# Mutating a nanobody against a VapC family toxin

The target is a VapC family toxin from a type II toxin-antitoxin system of Mucilaginibacter. The site is a patch of helices and neighboring loops that mixes polar and hydrophobic side chains.

Target sequence: MQFLIDTHVLIWYLDGSEKLPDRIRNIINDTDNDIIVSIVSLWEVVIKTSKHKRLSIDITFADVYNHIVDRDYLLLNVSLQHLNTLETLTLHHGDPFDRMLIAQALTEGLTIISADRQFDAYPANVSW

Starting nanobody: EVQLVESGGGLVQAGGSLRLSCVASGIDFSNSVVAWYRQPPGNERDWVATILRDYTNYADSVKGRFTVSRDNAKNTLYLQMNSLEPEDTATYYCWDPKYPIWGQGTLVTVSS

Backbone model:
């Protein structure tokens, strides 16, 4: 199955954080699953580490990038079609990173893994 | 006020065809992204197809068998399902991000 994970899930996975339930960690570890990371999540990491608004004190952008490559996660770029979808979204005026993730998931038909409750309205999300 | 109503489900034998409809009122599909999802009995919702203007995309499991289309004059979304298999048995829903609640859906049962 193909899962789009958000930035916090990725960071908690890398940190070994207890905030990531074992069930979610097992989904990510299962080699039958394709884990997809959006370029938008990488952009969020760069922005937050550049502004000293840390996602994790011990995780750098290079750590995130190297992990994606080492685990053969699928990197999802932003396409024109993703932007066409984003332009039509009116679900809420939340975090622009989350809105782009919803647009990408809807366009590509992806299941989202996120602890953020604003994804509760998205039909294909993993229950926490 | 705003309604999405799915219809056209039923019992069909494997290899058969059905056409589902999703009629919208209170919103305009012509500029919306709209998608079909399905929920097999006792399972999570799966994505089936997305349509936005001329863009269409399908789940691998239905590609080549299902076709999504839209009639803007009727504000109606269609899902043409051909070569149906027992694994296609589910309740089918249309969804528009501007309409954040699920309707009743339409049940499709494919017998072997």
């Amino acid at each position: 199955m193909q899962f789009l994970i958000d930035t916090h899930v990725l960071i908690w996975y890398l940190d070994g954080s207890e905030k990531l339930p074992d069930r979610i960690r097992n989904i990510i570890n299962d080699t039958d699953n394709d884990i997809i990371v959006s370029i938008v999540s990488l952009w969020e990491v760069v922005i937050k580490t550049s502004k000293h608004k840390r996602l994790s004190i011990d995780i750098t952008f290079a750590d995130v990038y190297n992990h994606i490559v080492d685990r053969d996660y699928l990197l999802l770029n932003v396409s024109l079609q993703h932007l066409n979808t984003l332009e039509t979204l009116t679900l809420h005026h939340g975090d622009p990173f989350d809105r782009m993730l919803i647009a990408q998931a809807l366009t590509e038909g992806l299941t989202i893994i996120s602890a953020d409750r604003q994804f509760d309205a998205y039909p294909a999300n993993v229950s926490w | 006020e705003v309604q999405l109503v799915e219809s056209g489900g039923g019992l069909v034998q494997a290899g058969g065809s059905l056409r589902l409809s999703c009629v919208a009122s209170g919103i305009d599909f012509s500029n919306s992204v709209v998608a079909w999802y399905r929920q097999p009995p006792g399972n999570e919702r799966d994505w089936v197809a997305t349509i936005l203007r001329d863009y269409t995309n399908y789940a691998d499991s239905v590609k080549g068998r299902f076709t999504v289309s839209r009639d803007n004059a009727k504000n109606t979304l269609y899902l043409q399902m051909n070569s149906l298999e027992p694994e296609d048995t589910a309740t089918y829903y249309c969804w528009d991000p501007k309409y954040p609640i699920w309707g009743q859906g339409t049940l499709v049962t494919v017998s072997s």

All structures and binding outcomes here are computed predictions, not measurements. Numbering is sequential along each chain and follows no antibody scheme. Each variant is built on, and compared with, the best design so far, called the parent.

## V33R/T50F/N57T/P97R

In the starting nanobody, Val33 in CDR1 rests on target Thr85. Thr50 and Asn57 in CDR2 hydrogen-bond to the target backbone at Leu106 and Thr107, respectively, and Pro97 in CDR3 lies against target Leu89 and Leu106.

In the model, these mutations appear to compromise binding. No reliable pose emerges, but the arginines and phenylalanine may be too bulky, and phenylalanine lacks threonine's hydroxyl.

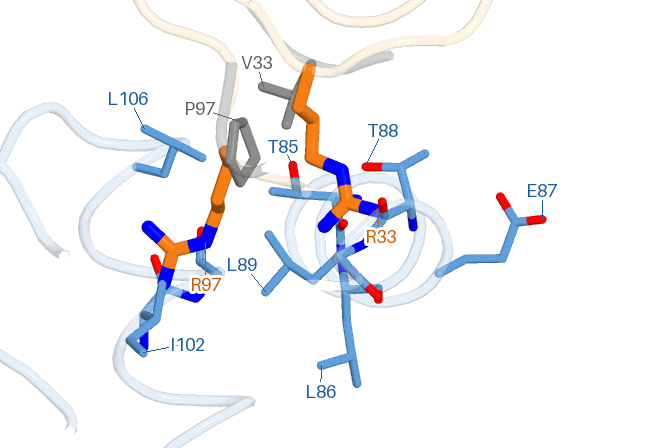
P97R and V33R laid onto the parent's pose near target Thr85, Leu89 and Leu106, with old side chains gray, new ones orange and target residues blue. In every panel, a dashed line is a polar contact in that particular model; some don't hold up in repeat predictions, and the text doesn't count them.

## L52V/Y55Q/P97E

In CDR2, Leu52 touches target Asn84 and Thr85, while Tyr55 lies against target Gln81 and Thr107 and hydrogen-bonds to the latter's backbone. Pro97 sits on target Leu89 and Leu106.

Under these mutations, predicted affinity moves sharply upward, and the variant becomes the parent. Val52 adds contact with target Thr88. Gln55 hydrogen-bonds to target Asn84, Thr85 and the Gln81 backbone. Glu97 keeps contact with target Leu89 and bonds to Thr90 through both its backbone and side chain.

Elsewhere, the binder's Val33 gains contact with target Thr88, and its Arg53 bonds to target Asn84 and Thr88. Its Asn57 loses the backbone bond, and its Lys98 leaves target Thr90. The new hydrogen bonds plausibly outweigh these losses, though no single mutation can be credited.

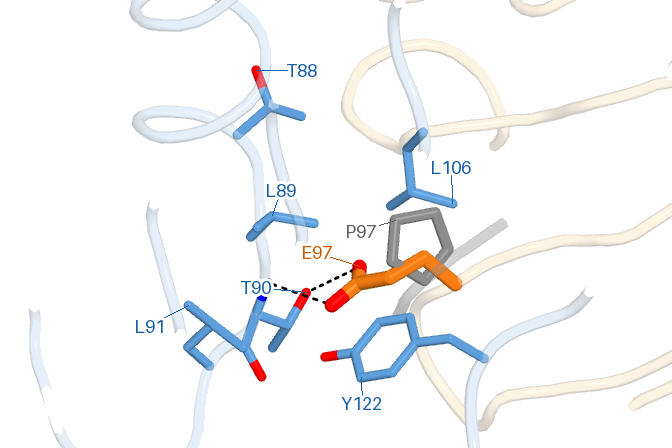
P97E beside target Leu89, Thr90 and Leu91.

## D28T/V33I/R53Q/P100A

Asp28 in CDR1 has no steady contact, while Val33 touches target Thr85, Thr88 and Leu106. Besides its hydrogen bonds, Arg53 in CDR2 forms a salt bridge with target Glu87. Pro100 in CDR3 rests on target Ala121.

In this binder, the set boosts predicted binding and is carried forward as the parent. Ile33 also reaches target Leu89, and Glu97 gains a bond to the target's Leu91 backbone. Thr28 makes no steady contact, and Gln53 and Ala100 only graze the surface. Isoleucine's extra carbon may fill the hydrophobic patch better, and the salt bridge seems dispensable in this combination.

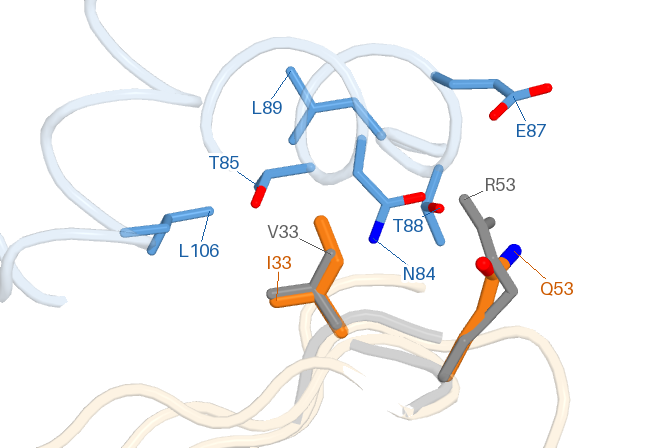
V33I and R53Q with target Asn84, Glu87, Thr88 and Leu89.

## I33F/V52Y/W95Q/E97Y

Ile33 and Val52 share target Thr85 and Thr88. Trp95 in CDR3 covers target Leu106, Tyr122 and Pro123, and Glu97 bonds to the target backbone at Thr90 and Leu91.

The prediction points to severely compromised binding, with no dependable pose. The new rings may crowd the interface, while glutamine offers less nonpolar surface than tryptophan.

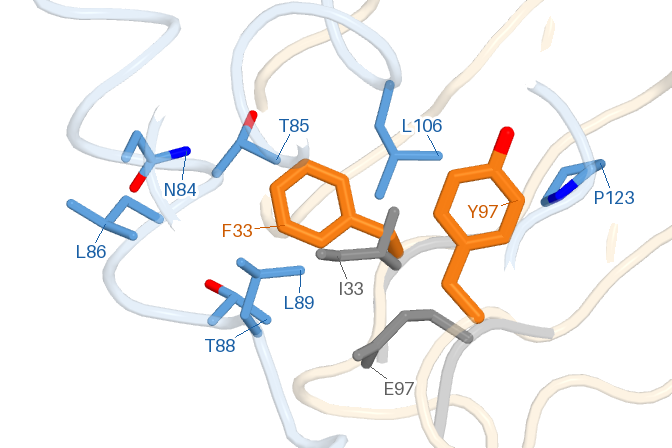
E97Y and I33F laid onto the parent's pose near target Thr85, Thr88 and Leu89.

## S32P/N57V/E97L/K98Q

Ser32 in CDR1 grazes target Thr88, and Asn57 now bonds to target Gln81 and touches Thr107. Glu97 and Lys98 both meet the target loop at Thr90.

Modelled affinity drops steeply, and the binder cannot be placed with confidence. Valine and leucine side chains cannot hydrogen-bond, which may account for the loss.

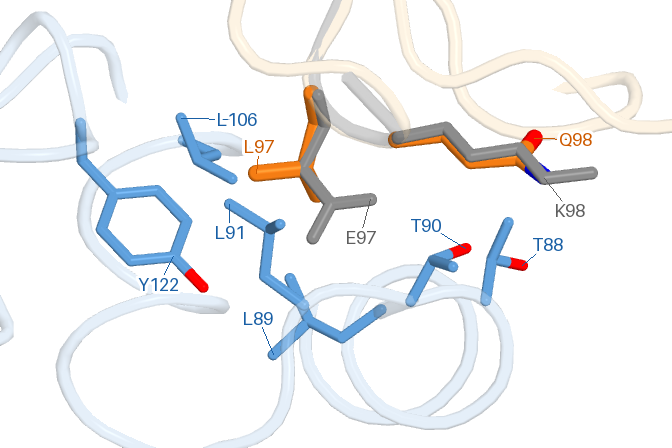
E97L and K98Q laid onto the parent's pose near target Thr90 and Leu91.

## I33L/T56L/W95M

Ile33 and Trp95 both contact target Leu106, while Thr56 in CDR2 only brushes target Gln81.

This set greatly reduces predicted binding and leaves the pose unresolved. Positions 33 and 95 remain hydrophobic, so shape may matter as well as greasiness, although T56L could contribute.

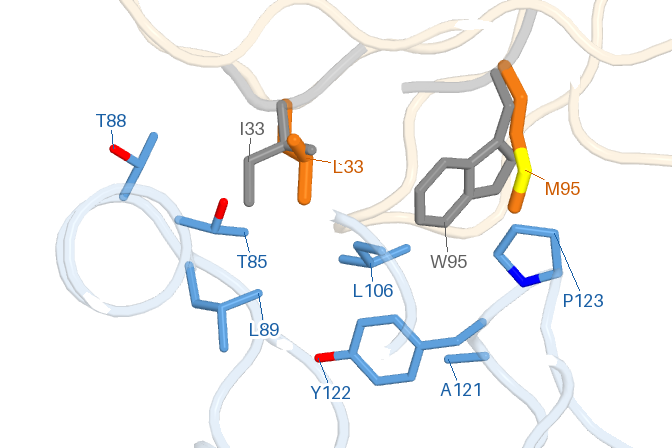
I33L and W95M laid onto the parent's pose near target Leu89, Leu106 and Pro123.

## N57A/W95L/E97V/A100W

Asn57 bonds to target Gln81, Trp95 covers the patch around target Pro123, and Glu97 holds the target's Thr90 loop. Ala100 skims target Leu91 and Ala121.

By the calculation, binding appears much weaker, and no trustworthy pose results. Lost hydrogen bonds and a smaller side chain at 95 are plausible causes.

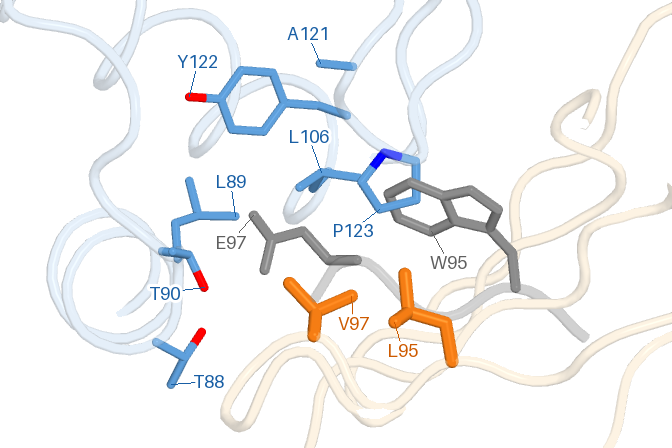
E97V and W95L with target Thr90, Leu106, Tyr122 and Pro123.

## I33L/N57F/K98N/A100L

Ile33 sits against target Leu89 and Leu106, Asn57 bonds to target Gln81, and Lys98 leans on target Thr90. Ala100 lies at the rim.

Expected affinity falls a long way, with no settled pose to explain it. I33L again accompanies a loss, hinting that branching matters, but it is not isolated.

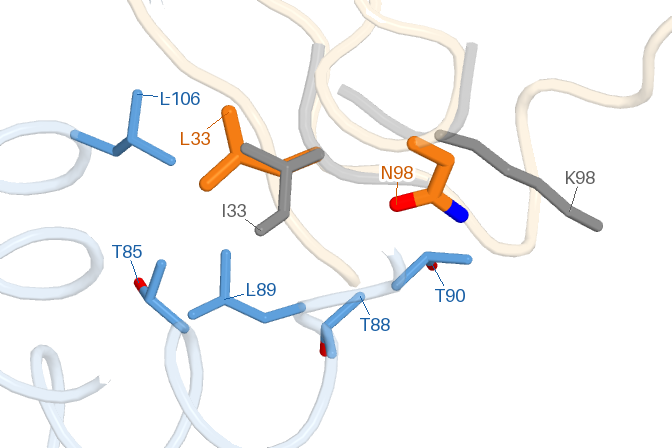
I33L and K98N laid onto the parent's pose near target Leu89, Thr90 and Leu106.

## I33V/N57T/W95F/E97S

Ile33 and Trp95 pack around target Leu106, while Asn57 and Glu97 bond to target Gln81 and the Thr90 loop, respectively.

These mutations strongly reduce modelled binding, and the pose is uncertain. Valine at 33 is compatible with earlier poses, so suspicion falls more on the other changes, such as the shorter reach at 95 and 97.

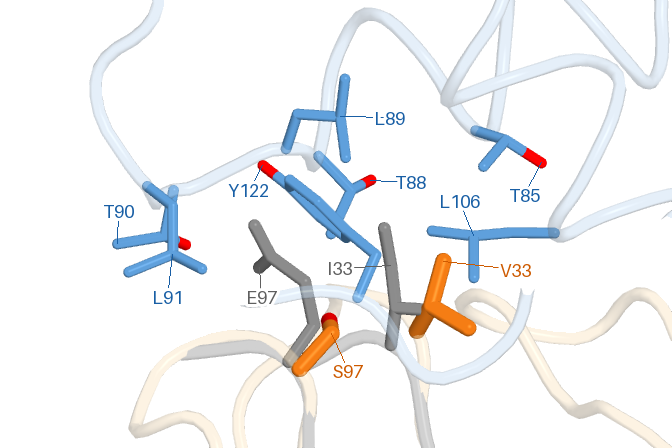
E97S and I33V laid onto the parent's pose near target Leu89, Thr90 and Leu91.

## S32G/K98R/A100E

Ser32 lightly touches target Thr88, Lys98 rests on target Thr90, and Ala100 skims target Leu91 and Ala121.

In the model, binding appears badly compromised, without a credible pose. One possibility is that Glu100 brings an unwelcome charge close to nonpolar target residues and the binder's own Glu97.

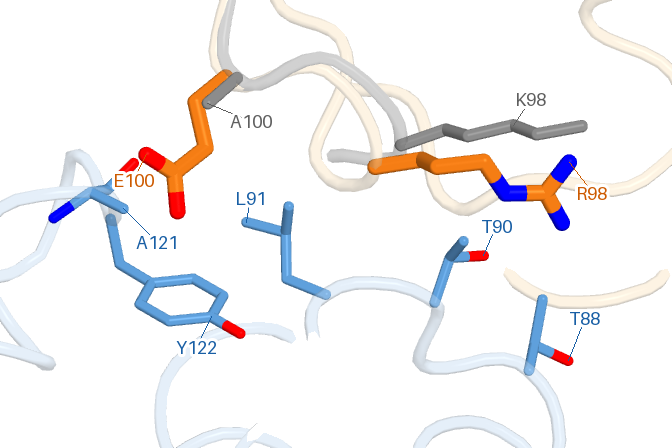
A100E and K98R laid onto the parent's pose near target Thr90, Leu91 and Ala121.

## N31Y/I33M/T50S/E97I

Asn31 in CDR1 brushes target Thr88, against which Ile33 packs. Thr50 bonds to the target backbone at Leu106, and Glu97 does so at Thr90 and Leu91.

Computed affinity moves far downward, and no clear pose forms. Isoleucine cannot reproduce glutamate's hydrogen bonds, and flexible methionine may fit position 33 less well.

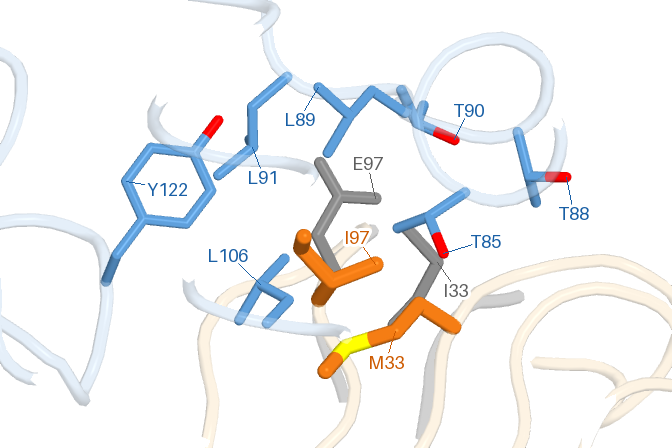
E97I and I33M laid onto the parent's pose near target Thr88, Thr90 and Leu106.

## V34L/Q55K/E97P

Val34 in CDR1 has no lasting contact. Gln55 bonds to target Gln81, Asn84 and Thr85, and Glu97 to the target's Thr90 loop.

The combination reduces predicted binding heavily, leaving no reliable contacts to inspect. Restoring proline and introducing lysine, whose side chain cannot accept hydrogen bonds, probably disrupts both polar anchors.

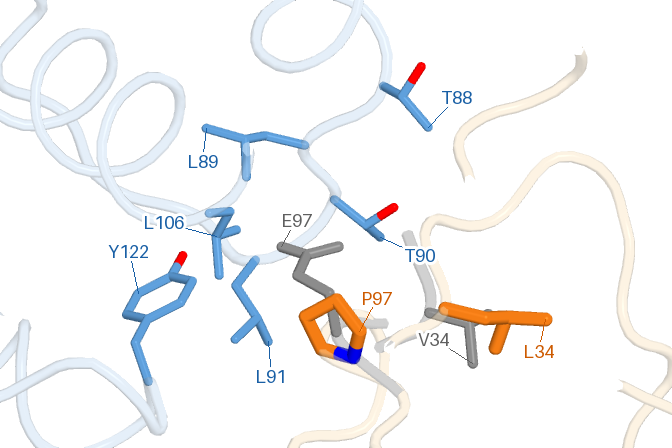
E97P and V34L laid onto the parent's pose near target Leu89, Thr90 and Leu91.

## F29I/S32G/K98R

Phe29 in CDR1 makes no steady contact, Ser32 grazes target Thr88, and Lys98 lies on target Thr90.

This set appears about neutral in the prediction, so the parent stays. Ile29 remains off the interface, Gly32 still grazes target Thr88, and Arg98 brushes target Thr90 and Leu91. Since S32G and K98R are tolerated here, A100E becomes the likelier cause of the S32G/K98R/A100E loss.

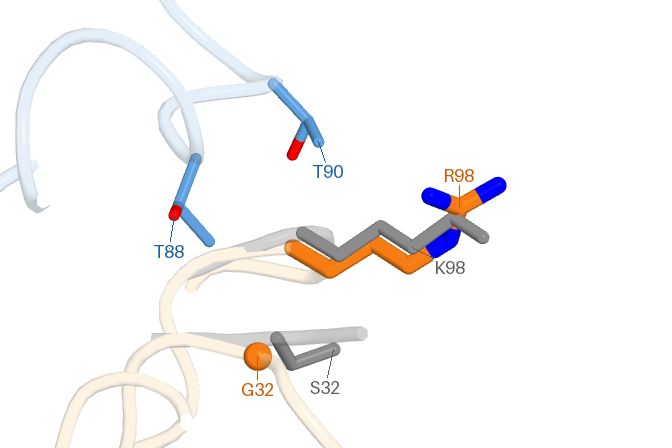
K98R and S32G beside target Thr88 and Thr90.

## Q53Y/T56Q/K98R/A100E

Gln53 lightly touches target Asn84 and Thr88, and Thr56 brushes target Gln81. Lys98 meets target Thr90, with Ala100 near target Leu91 and Ala121.

Predicted affinity declines sharply, and the pose is undetermined. A100E is again suspect, though the CDR2 mutations may add to the damage.

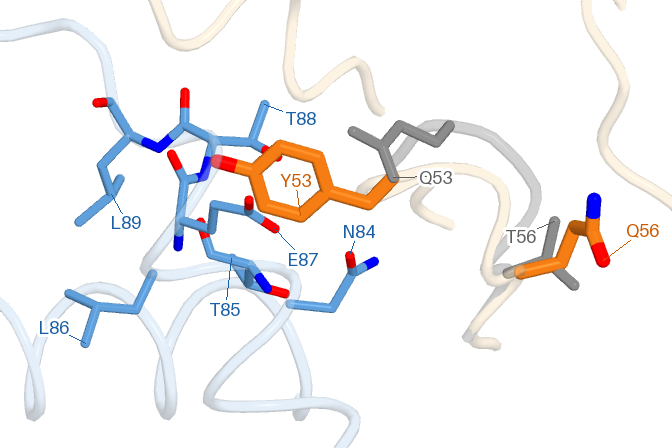
Q53Y and T56Q laid onto the parent's pose near target Asn84, Glu87 and Thr88.

## I33W/E97G/K98P

Ile33 fits among target Thr85, Thr88, Leu89 and Leu106, while Glu97 and Lys98 engage the target's Thr90 loop.

These mutations greatly reduce computed binding and yield no convincing pose. Tryptophan is probably too large, while glycine and proline remove contacting side chains and may reshape CDR3.

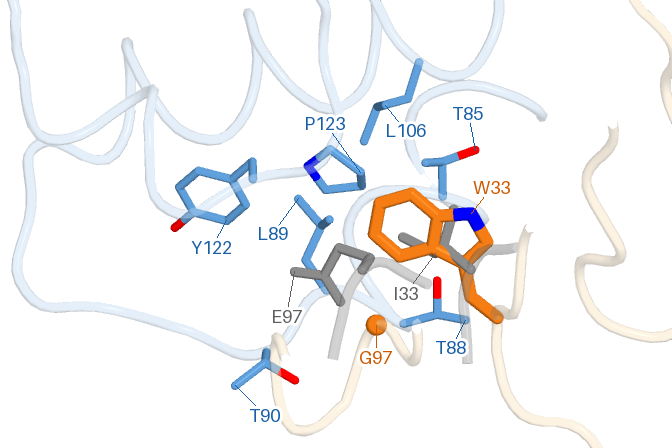
I33W and E97G with target Thr85, Leu89, Thr90 and Leu106.

## S32G/Q53Y/K98R

Ser32 and Gln53 both skim target Thr88, Gln53 also brushes target Asn84, and Lys98 rests on target Thr90.

In the model, the set appears to weaken binding. Gly32 and Tyr53 only graze target Thr88, and Arg98 lies against target Thr90. Given the neutral F29I/S32G/K98R, Q53Y is the likely cause, although the small contact changes do not explain why.

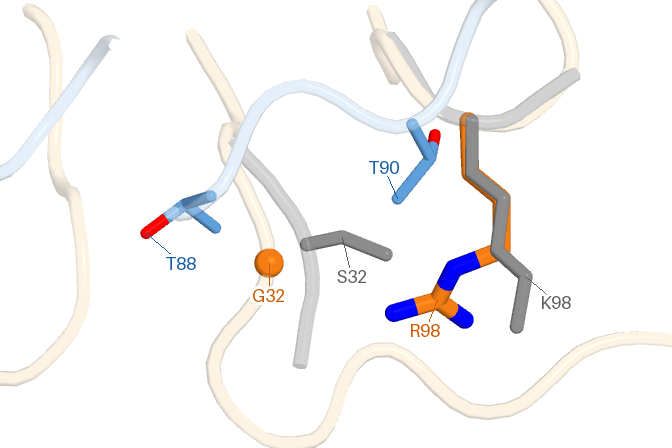
K98R and S32G near target Thr88 and Thr90.

## What this target wants from a binder

The best design combines L52V/Y55Q/P97E with D28T/V33I/R53Q/P100A. It is predicted to bind far better than the starting nanobody, with a confidently modelled interface.

Final sequence: EVQLVESGGGLVQAGGSLRLSCVASGITFSNSIVAWYRQPPGNERDWVATIVQDQTNYADSVKGRFTVSRDNAKNTLYLQMNSLEPEDTATYYCWDEKYAIWGQGTLVTVSS

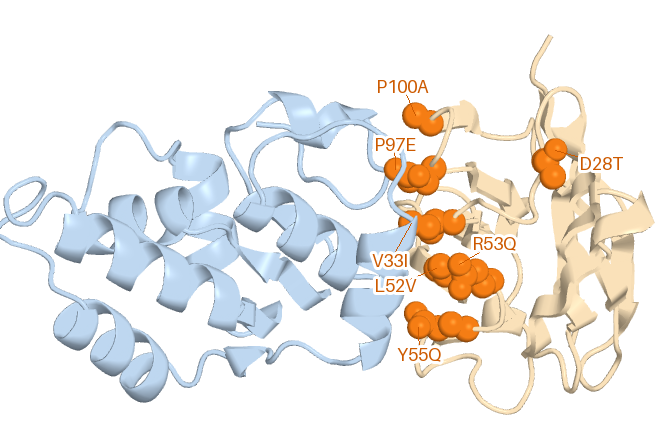
The final complex, with the target pale blue, the binder pale orange and side chains that differ from the start as orange spheres.

The predictions favor a closely fitted hydrophobic center: isoleucine at 33 against target Leu89 and Leu106, valine at 52 against target Thr85 and Thr88, and tryptophan at 95 across target Leu106, Tyr122 and Pro123. Framework residues, never mutated here, extend this surface, with Tyr37 and Trp102 on target Pro123 and Trp47 on target Glu108 and Gly109.

Around that center, they favor hydrogen-bonding side chains: glutamine at 55 and asparagine at 57 for the target's Gln81 helix, threonine at 50 for its Leu106 backbone, and glutamate at 97 for its Thr90 and Leu91 backbone.

They disfavor combinations that put bulkier or differently branched residues at 33, shrink Trp95, replace Glu97, or introduce glutamate at 100 or tyrosine at 53. Because every variant carries several mutations, these preferences for individual positions remain inferences.